The target is a GNAT family N-acetyltransferase: MATNGAWRIRRAEPDEAGELEELQNRSSTHWGYPPGYFDWAGDARAIPAAYVRNNPVFVLEEAGKSLGFYAFTEEDGDLLLDKLFVDADEIGKGYGKLLWQHAIQTARELGRSEFIVGSDPNAAPFYAAMGAVEYATKPTAEPSWTLHMFRYTLSS

The starting binder is a nanobody, numbered sequentially along its chain: QVQLVETGGGLVQAGGSLRLSCAASGNIFSIRRMGWFRQAPGKQRELVAAINDDGSAVYADSVKGRFTISRDNTKGSVYLQMNSLKPEDTAVYYCAARTGKSYPLSDGYWGRGTQVTVSS

Here is the predicted structure of the unmutated complex.
């Protein structure tokens, strides 16, 4: 009996919020964030059930295993790709691109012509390769890290 | 446009206490979270404690029960009371602040740091 490793992307359920936050933390630890970074981020990196319920949050899964997710939020008229994470042991397998492509479709379904993402230095090449355009850099509370601000413009 | 200046560092015997202060200037009412980081020689900078504008605080496990963070929102000041100091607490301590709720849209600020040395 052959089972292809068919993936799918589906809307997250609010009761997955804890699992998604743990996935975010594992993914970030792979990239070497300093101790306490997530405590410093505070509620900006928290994923309570209400976050999942009230925002477009989508999970990439294969054979019942969550491999990654993304989330959009809105602030002051800007659509922000607030999160895009692939689980640490799944990085480098092309799943980030699948999540990105689905996020573009979600932004289109939301009627948006663009969205913004803030990238750490490790992920900046990924967003550039996906066709986002860096327009600014910002210092962060982490002294060795600069946040790279990208804008993606949807084609009509 | 926020500047942070730390004071209160110095040399202290193990078991002693120090109180660090950090004064913010500029647009202080835009600050949502303040905190203290430290960096020992040869180590990564690490969060020691952070505090929101509503007074809720978090601490690194290594300092819980010994350190207390507090904040004066009207002055834009944050303080770190450090009790029962150990040689392992020796580091440069940095004040930090950030604005906004969404991390990528938030601005972050650092002080220059103050040296704390705990002798055995």
């Amino acid at each position: 009996m052959a089972t292809n490793g068919a993936w799918r992307i589906r809307r997250a359920e609010p009761d997955e919020a804890g699992e998604l936050e743990e996935l975010q933390n594992r993914s970030s630890t792979h990239w070497g964030y300093p101790p306490g970074y997530f405590d410093w981020a505070g509620d900006a990196r928290a994923i309570p059930a209400a976050y999942v319920r009230n925002n477009p949050v989508f999970v990439l899964e294969e054979a019942g295993k969550s491999l990654g997710f993304y989330a959009f939020t809105e602030e002051d008229g800007d659509l922000l790709l607030d999160k895009l994470f692939v689980d640490a042991d799944e990085i480098g397998k092309g799943y980030g691109k699948l999540l990105w492509q689905h996020a573009i479709q979600t932004a289109r379904e939301l009627g948006r012509s663009e969205f913004i993402v803030g990238s750490d230095p490790n992920a900046a090449p990924f967003y550039a390769a996906m066709g986002a355009v860096e327009y600014a850099t910002k210092p962060t509370a982490e002294p060795s890290w600069t946040l790279h601000m990208f804008r993606y413009t949807l084609s009509s | 446009q926020v500047q942070l200046v730390e004071t209160g560092g110095g040399l202290v015997q193990a078991g002693g206490s120090l109180r660090l202060s950090c004064a913010a200037s500029g647009n202080i009412f835009s600050i949502r979270r303040m905190g203290w980081f430290r960096q020992a020689p040869g180590k990564q900078r690490e969060l020691v404690a952070a505090i929101n504008d509503d007074g809720s605080a978090v601490y690194a496990d290594s300092v819980k029960g010994r350190f207390t963070i507090s904040r004066d929102n009207t002055k834009g000041s944050v303080y770190l009371q450090m009790n029962s100091l150990k040689p392992e607490d020796t580091a440069v301590y940095y004040c930090a602040a950030r604005t906004g709720k969404s991390y990528p849209l938030s601005d972050g600020y650092w002080g220059r740091g103050t040296q704390v040395t705990v002798s055995s």

Every structure and effect described here comes from prediction rather than measurement.

Trial 1. Where do A to V at position 97 and S to D at position 102 belong: stronger binder, weaker binder, or no change?

Result: Weaker binder, as predicted, with no reliable pose. In the starting design's CDR3, A97 only grazes target W40, while S102 hydrogen-bonds to target E75. Aspartate may repel that glutamate, though valine could share the blame. The starting design remains the incumbent.

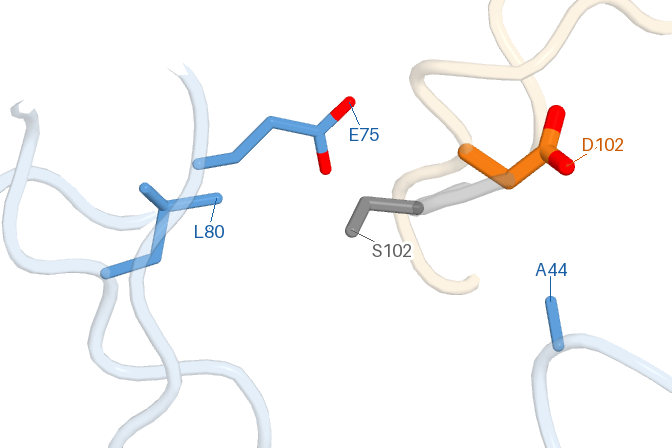
S to D at position 102 near target A44, E75 and L80, with the old side chain gray, the new one orange and target residues blue. In every panel, a dashed line is a polar contact in that particular model; some don't hold up in repeat predictions, and the text doesn't count them.

Trial 2. Do R to I at position 98 and G to E at position 108 favour binding or disfavour it?

Result: They favour it in the prediction, and both enter the incumbent. In CDR3, I98 gives up arginine's hydrogen bond to the target W40 backbone but packs against both W40 and A41, nonpolar helix residues that suit isoleucine. Where glycine had no steady contact, E108 hydrogen-bonds to target Y37. Binder K101 also gains a salt bridge to target D78. Neither replacement can take sole credit.

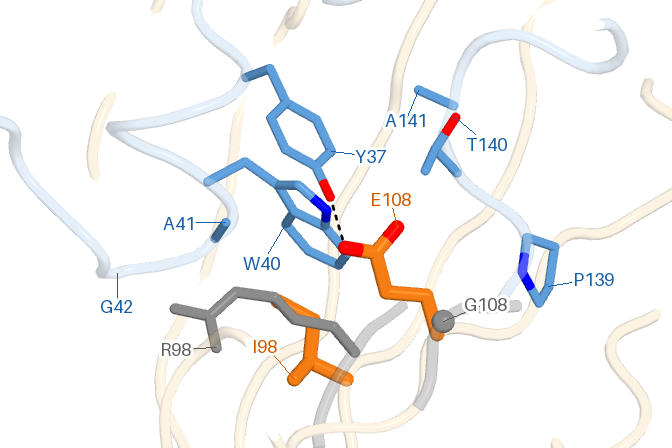
R to I at position 98 and G to E at position 108, with target Y37, W40 and A41.

Trial 3. What does I to W at position 98 do to binding?

Result: It impairs predicted binding, and the incumbent stays. No dependable pose emerges. Tryptophan's broad, rigid ring probably cannot fit against target W40 and A41, where isoleucine sits and flexible arginine was tolerated.

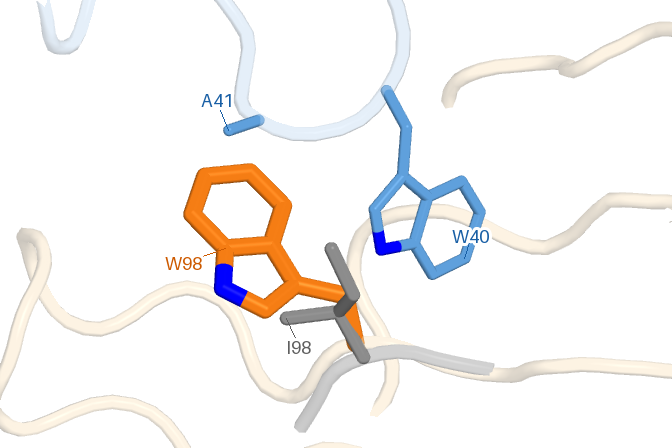
I to W at position 98, with target W40 and A41.

Trial 4. Quick check on Y to W at position 103 and P to A at position 104: gain, loss, or wash?

Result: A large predicted loss, so both are dropped. In the incumbent's CDR3, Y103 hydrogen-bonds to target Y33 and touches A41, D43 and L147. Binder P104 rests on target L80, G118 and M149, its backbone bonded to K138. Tryptophan may crowd its site, or alanine may loosen the loop, but the variant's placement is too uncertain to tell.

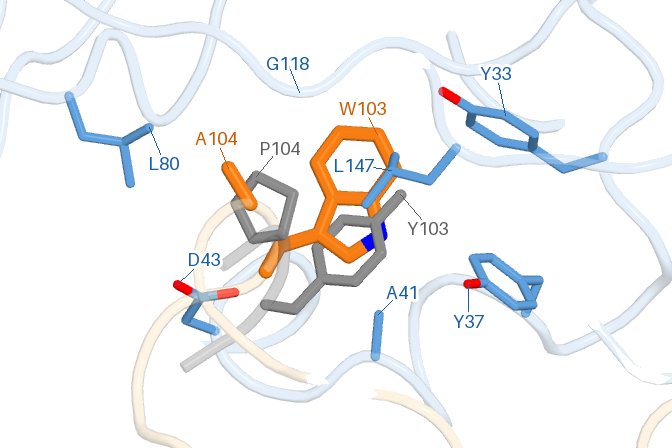
Y to W at position 103 and P to A at position 104, with target Y33, A41, L80 and L147.

Trial 5. Do Y to L at position 103 and L to F at position 105 make a stronger binder, a weaker binder, or no change?

Result: A much weaker binder is predicted, without a settled pose, and neither is kept. Leucine lacks the ring and hydroxyl of binder Y103. Binder L105 hydrogen-bonds to target K138 through its backbone, which a bulkier side chain might displace.

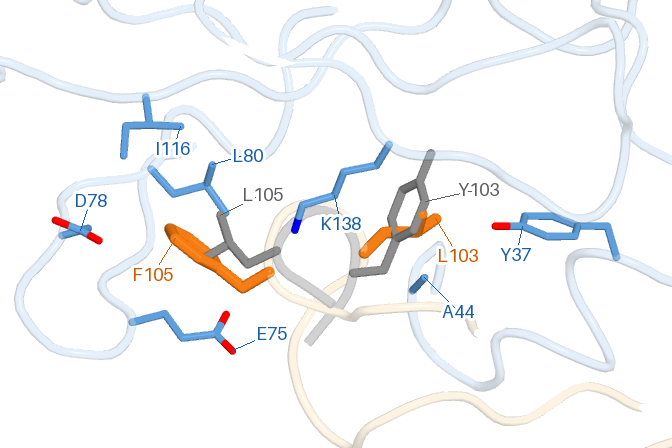
Y to L at position 103 and L to F at position 105, with target Y37, L80 and K138.

Trial 6. Is binding favoured or disfavoured by Y to N at position 103 and L to Y at position 105?

Result: Strongly disfavoured in the model, so the incumbent holds. Again there is no trustworthy pose. Polar alternatives fare like the nonpolar ones, suggesting that shape matters. Both trials remove a ring at binder position 103 and add one at 105, so the effects cannot be separated.

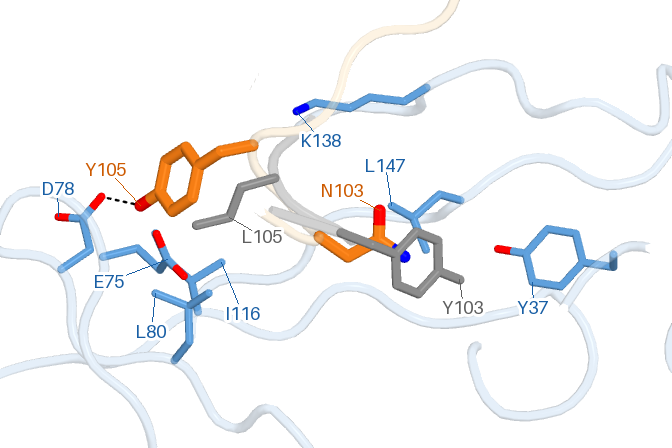
Y to N at position 103 and L to Y at position 105, with target Y37, L80 and K138.

Trial 7. How is binding affected by R to F at position 33, G to D at position 35, P to T at position 104 and E to R at position 108?

Result: Predicted binding is badly impaired, and all are discarded. The binder cannot be placed reliably. In the incumbent's CDR1, R33 packs on target W40 and hydrogen-bonds to its backbone, a bond phenylalanine cannot make. Aspartate adds charge beside that same tryptophan, threonine removes proline's rigidity, and arginine reverses the charge facing target Y37. Any could contribute.

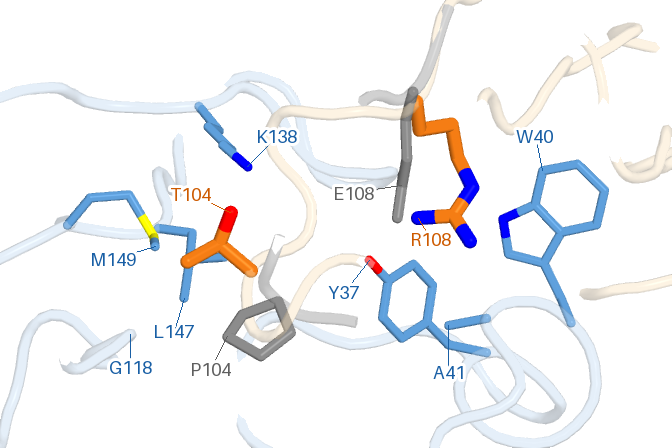
P to T at position 104 and E to R at position 108, overlaid on the incumbent's pose, with target Y37, K138 and M149.

Trial 8. Is A to L at position 50 a gain, a loss, or a wash?

Result: A predicted gain, and L50 joins the incumbent. Alanine in CDR2 touches only target W40, while leucine also reaches D39. The longer nonpolar side chain probably fills space along this helix. Binder E108 gains a hydrogen bond to W40, although framework L47 loses contact with it.

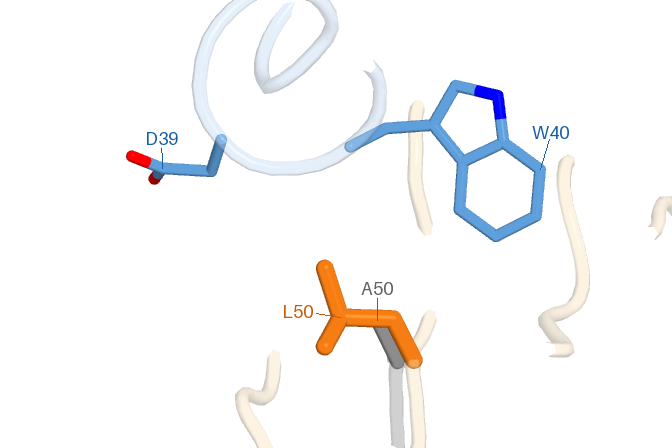
A to L at position 50, with target D39 and W40.

Trial 9. Which bin fits G to D at position 35, Y to F at position 103, P to F at position 104 and D to S at position 107: stronger, weaker, or unchanged?

Result: Far weaker by prediction, and none carries forward. No credible pose remains to single out a cause. Serine forfeits binder D107's salt bridge with target K138, and phenylalanine may overfill proline's seat on the target strands. The binder also loses Y103's hydroxyl and acquires an acid near target W40.

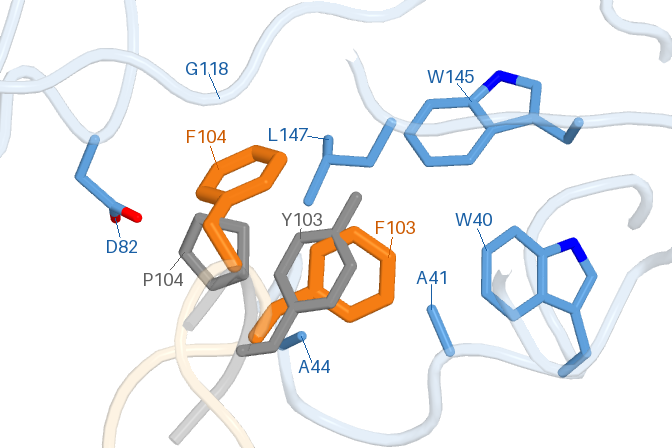
Y to F at position 103 and P to F at position 104, with target A41, G118 and L147.

Trial 10. Do R to T at position 33, P to A at position 104, L to Q at position 105 and E to D at position 108 favour binding or disfavour it?

Result: They heavily disfavour predicted binding, leaving the incumbent in place. The pose is unresolved. Shorter side chains at binder positions 33 and 108 may fall short of their hydrogen-bond partners, target W40 and Y37. The other replacements alter the stretch whose backbone holds target K138.

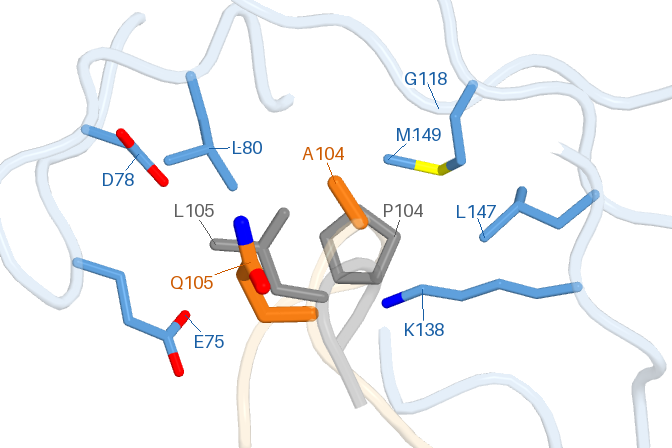
P to A at position 104 and L to Q at position 105, with target L80, K138 and M149.

Trial 11. What happens to binding with R to Y at position 33, G to R at position 35, S to T at position 102 and L to S at position 105?

Result: It is severely impaired in the model, and the set is rejected. Arginine may be too large for glycine's spot beside target W40, while the incumbent's bonds to W40, E75 and K138 all involve replaced residues. Without a firm pose, the cause stays open.

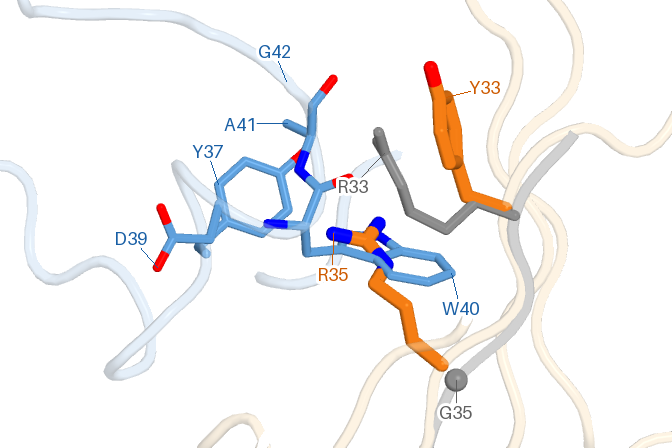
R to Y at position 33 and G to R at position 35, overlaid on the incumbent's pose, with target D39 and W40.

Trial 12. Gain, loss, or wash for R to N at position 33, A to K at position 97, I to H at position 98 and S to G at position 106?

Result: A large computed loss, with no convincing pose, so the incumbent stands. The first three replacements all border target W40 and may spoil the packing around it. Glycine could also loosen the backbone through which binder S106 bonds to target K138.

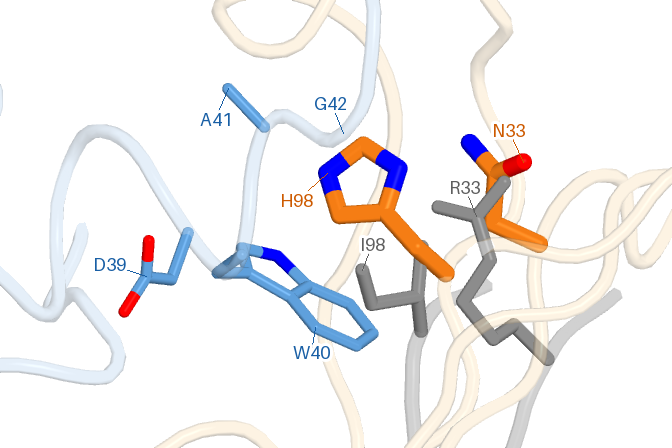
R to N at position 33 and I to H at position 98, with target W40 and A41.

Trial 13. Where do L to A at position 50 and S to A at position 102 fall: stronger binder, weaker binder, or no change?

Result: Weaker binder, by prediction, and both are set aside. Binder A50 no longer reaches target D39, undoing trial 8. A102 still touches target E75 but loses serine's hydrogen bonds. Both losses plausibly matter, though their shares are unknown.

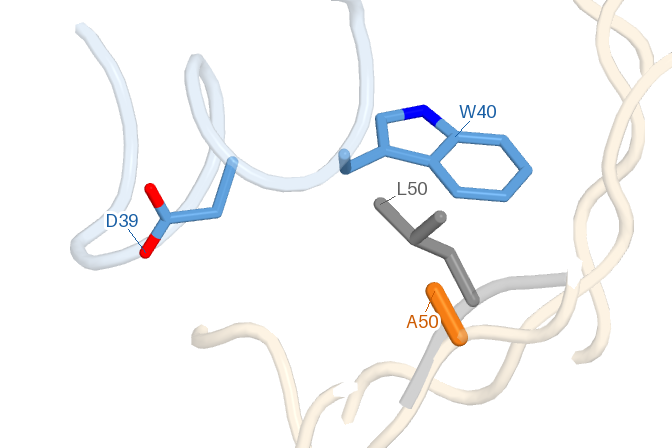
L to A at position 50, with target D39 and W40.

Trial 14. Does K to R at position 101 favour binding or disfavour it?

Result: Neither, it seems, as predicted binding is about the same and the incumbent keeps lysine. Both residues lie against target E75 and D76 and form a salt bridge with D78. Either positive side chain appears to serve this acidic patch.

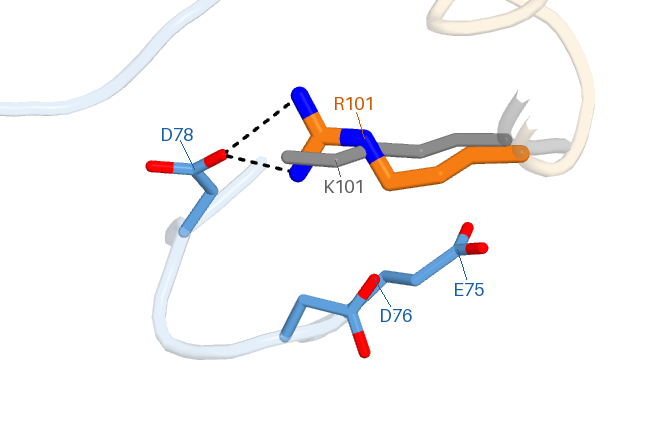
K to R at position 101, with target E75, D76 and D78.

Trial 15. What does R to W at position 33 do to binding?

Result: It sharply impairs predicted binding, so arginine stays. Tryptophan still packs on target W40 but loses the hydrogen bond to its backbone. Binder L50, A96 and I98 also lose contacts with target D39, W40 and A41, respectively. This lone replacement suggests that R33's reach and bonding help seat the whole helix.

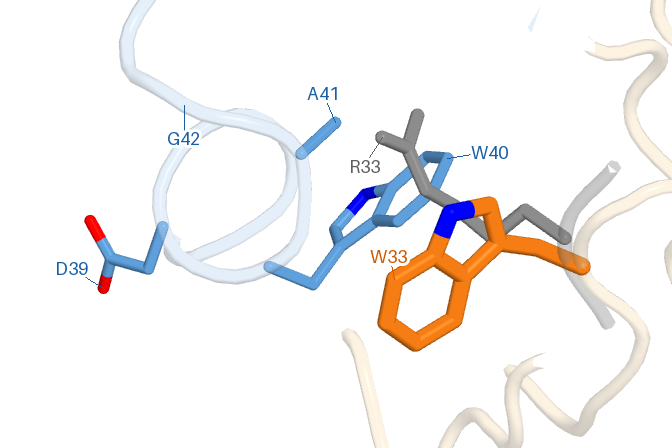
R to W at position 33, with target D39, W40 and A41.

Trial 16. Quick check on F to S at position 29, V to I at position 58, G to N at position 100 and K to R at position 101: gain, loss, or wash?

Result: A predicted gain, and all enter the incumbent. In CDR2, the longer I58 reaches target D39, which valine did not steadily touch. Binder R101 now forms salt bridges with target D76 and D78 and hydrogen-bonds to the E75 backbone. N100 merely brushes E75, and position 29 has no steady contact before or after. Since arginine alone changed little, the gain probably depends on one or more of its companions.

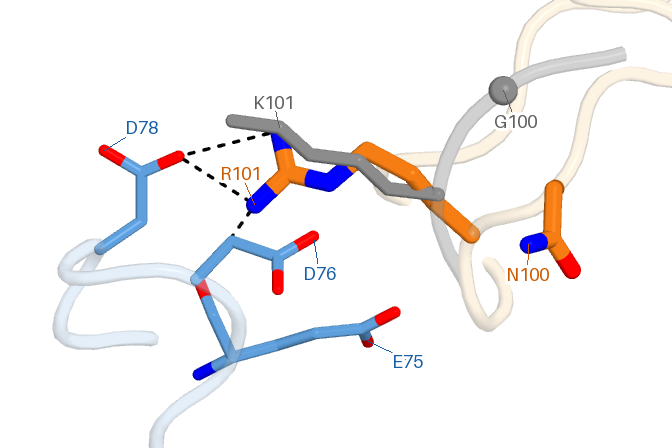
K to R at position 101 and G to N at position 100, with target E75, D76 and D78.

The best design overall combines trials 2, 8 and 16. It is predicted to bind far better than the start, with moderate confidence in its interface: QVQLVETGGGLVQAGGSLRLSCAASGNISSIRRMGWFRQAPGKQRELVALINDDGSAIYADSVKGRFTISRDNTKGSVYLQMNSLKPEDTAVYYCAAITNRSYPLSDEYWGRGTQVTVSS

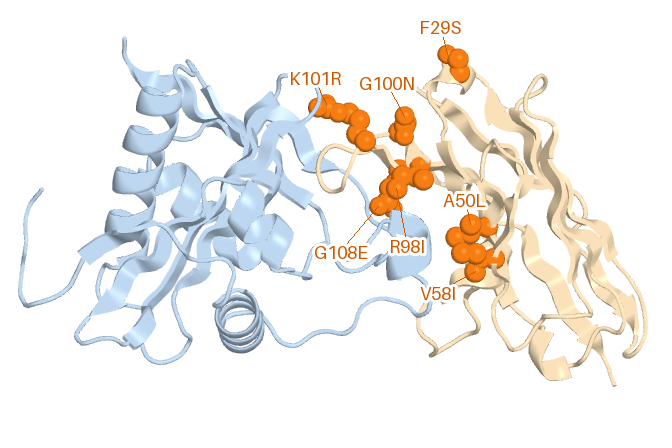
The whole final complex, with the target pale blue, the binder pale orange and side chains differing from the start as orange spheres.

The predictions favour a close, mostly nonpolar fit around the target's W40 helix, supplied by binder F37, L50, I58, A96 and I98, with R33 bonding to the helix backbone and E108 to target Y37. Toward the target's acidic E75, D76 and D78, they favour a positive residue at binder position 101 and a small hydrogen-bonding serine at 102. They also favour keeping binder Y103 to D107 intact, with P104 against the target strands, backbone bonds to K138 and an acid to pair with that lysine. Framework residues extend the contact, Q44 to L47 along target P35 and its neighbours, and W110 along target P139 to A141.

The clearest thing to avoid is tryptophan at binder position 33 or 98. Replacing G35 or residues 103 to 105 also accompanies large predicted losses, though always alongside other replacements.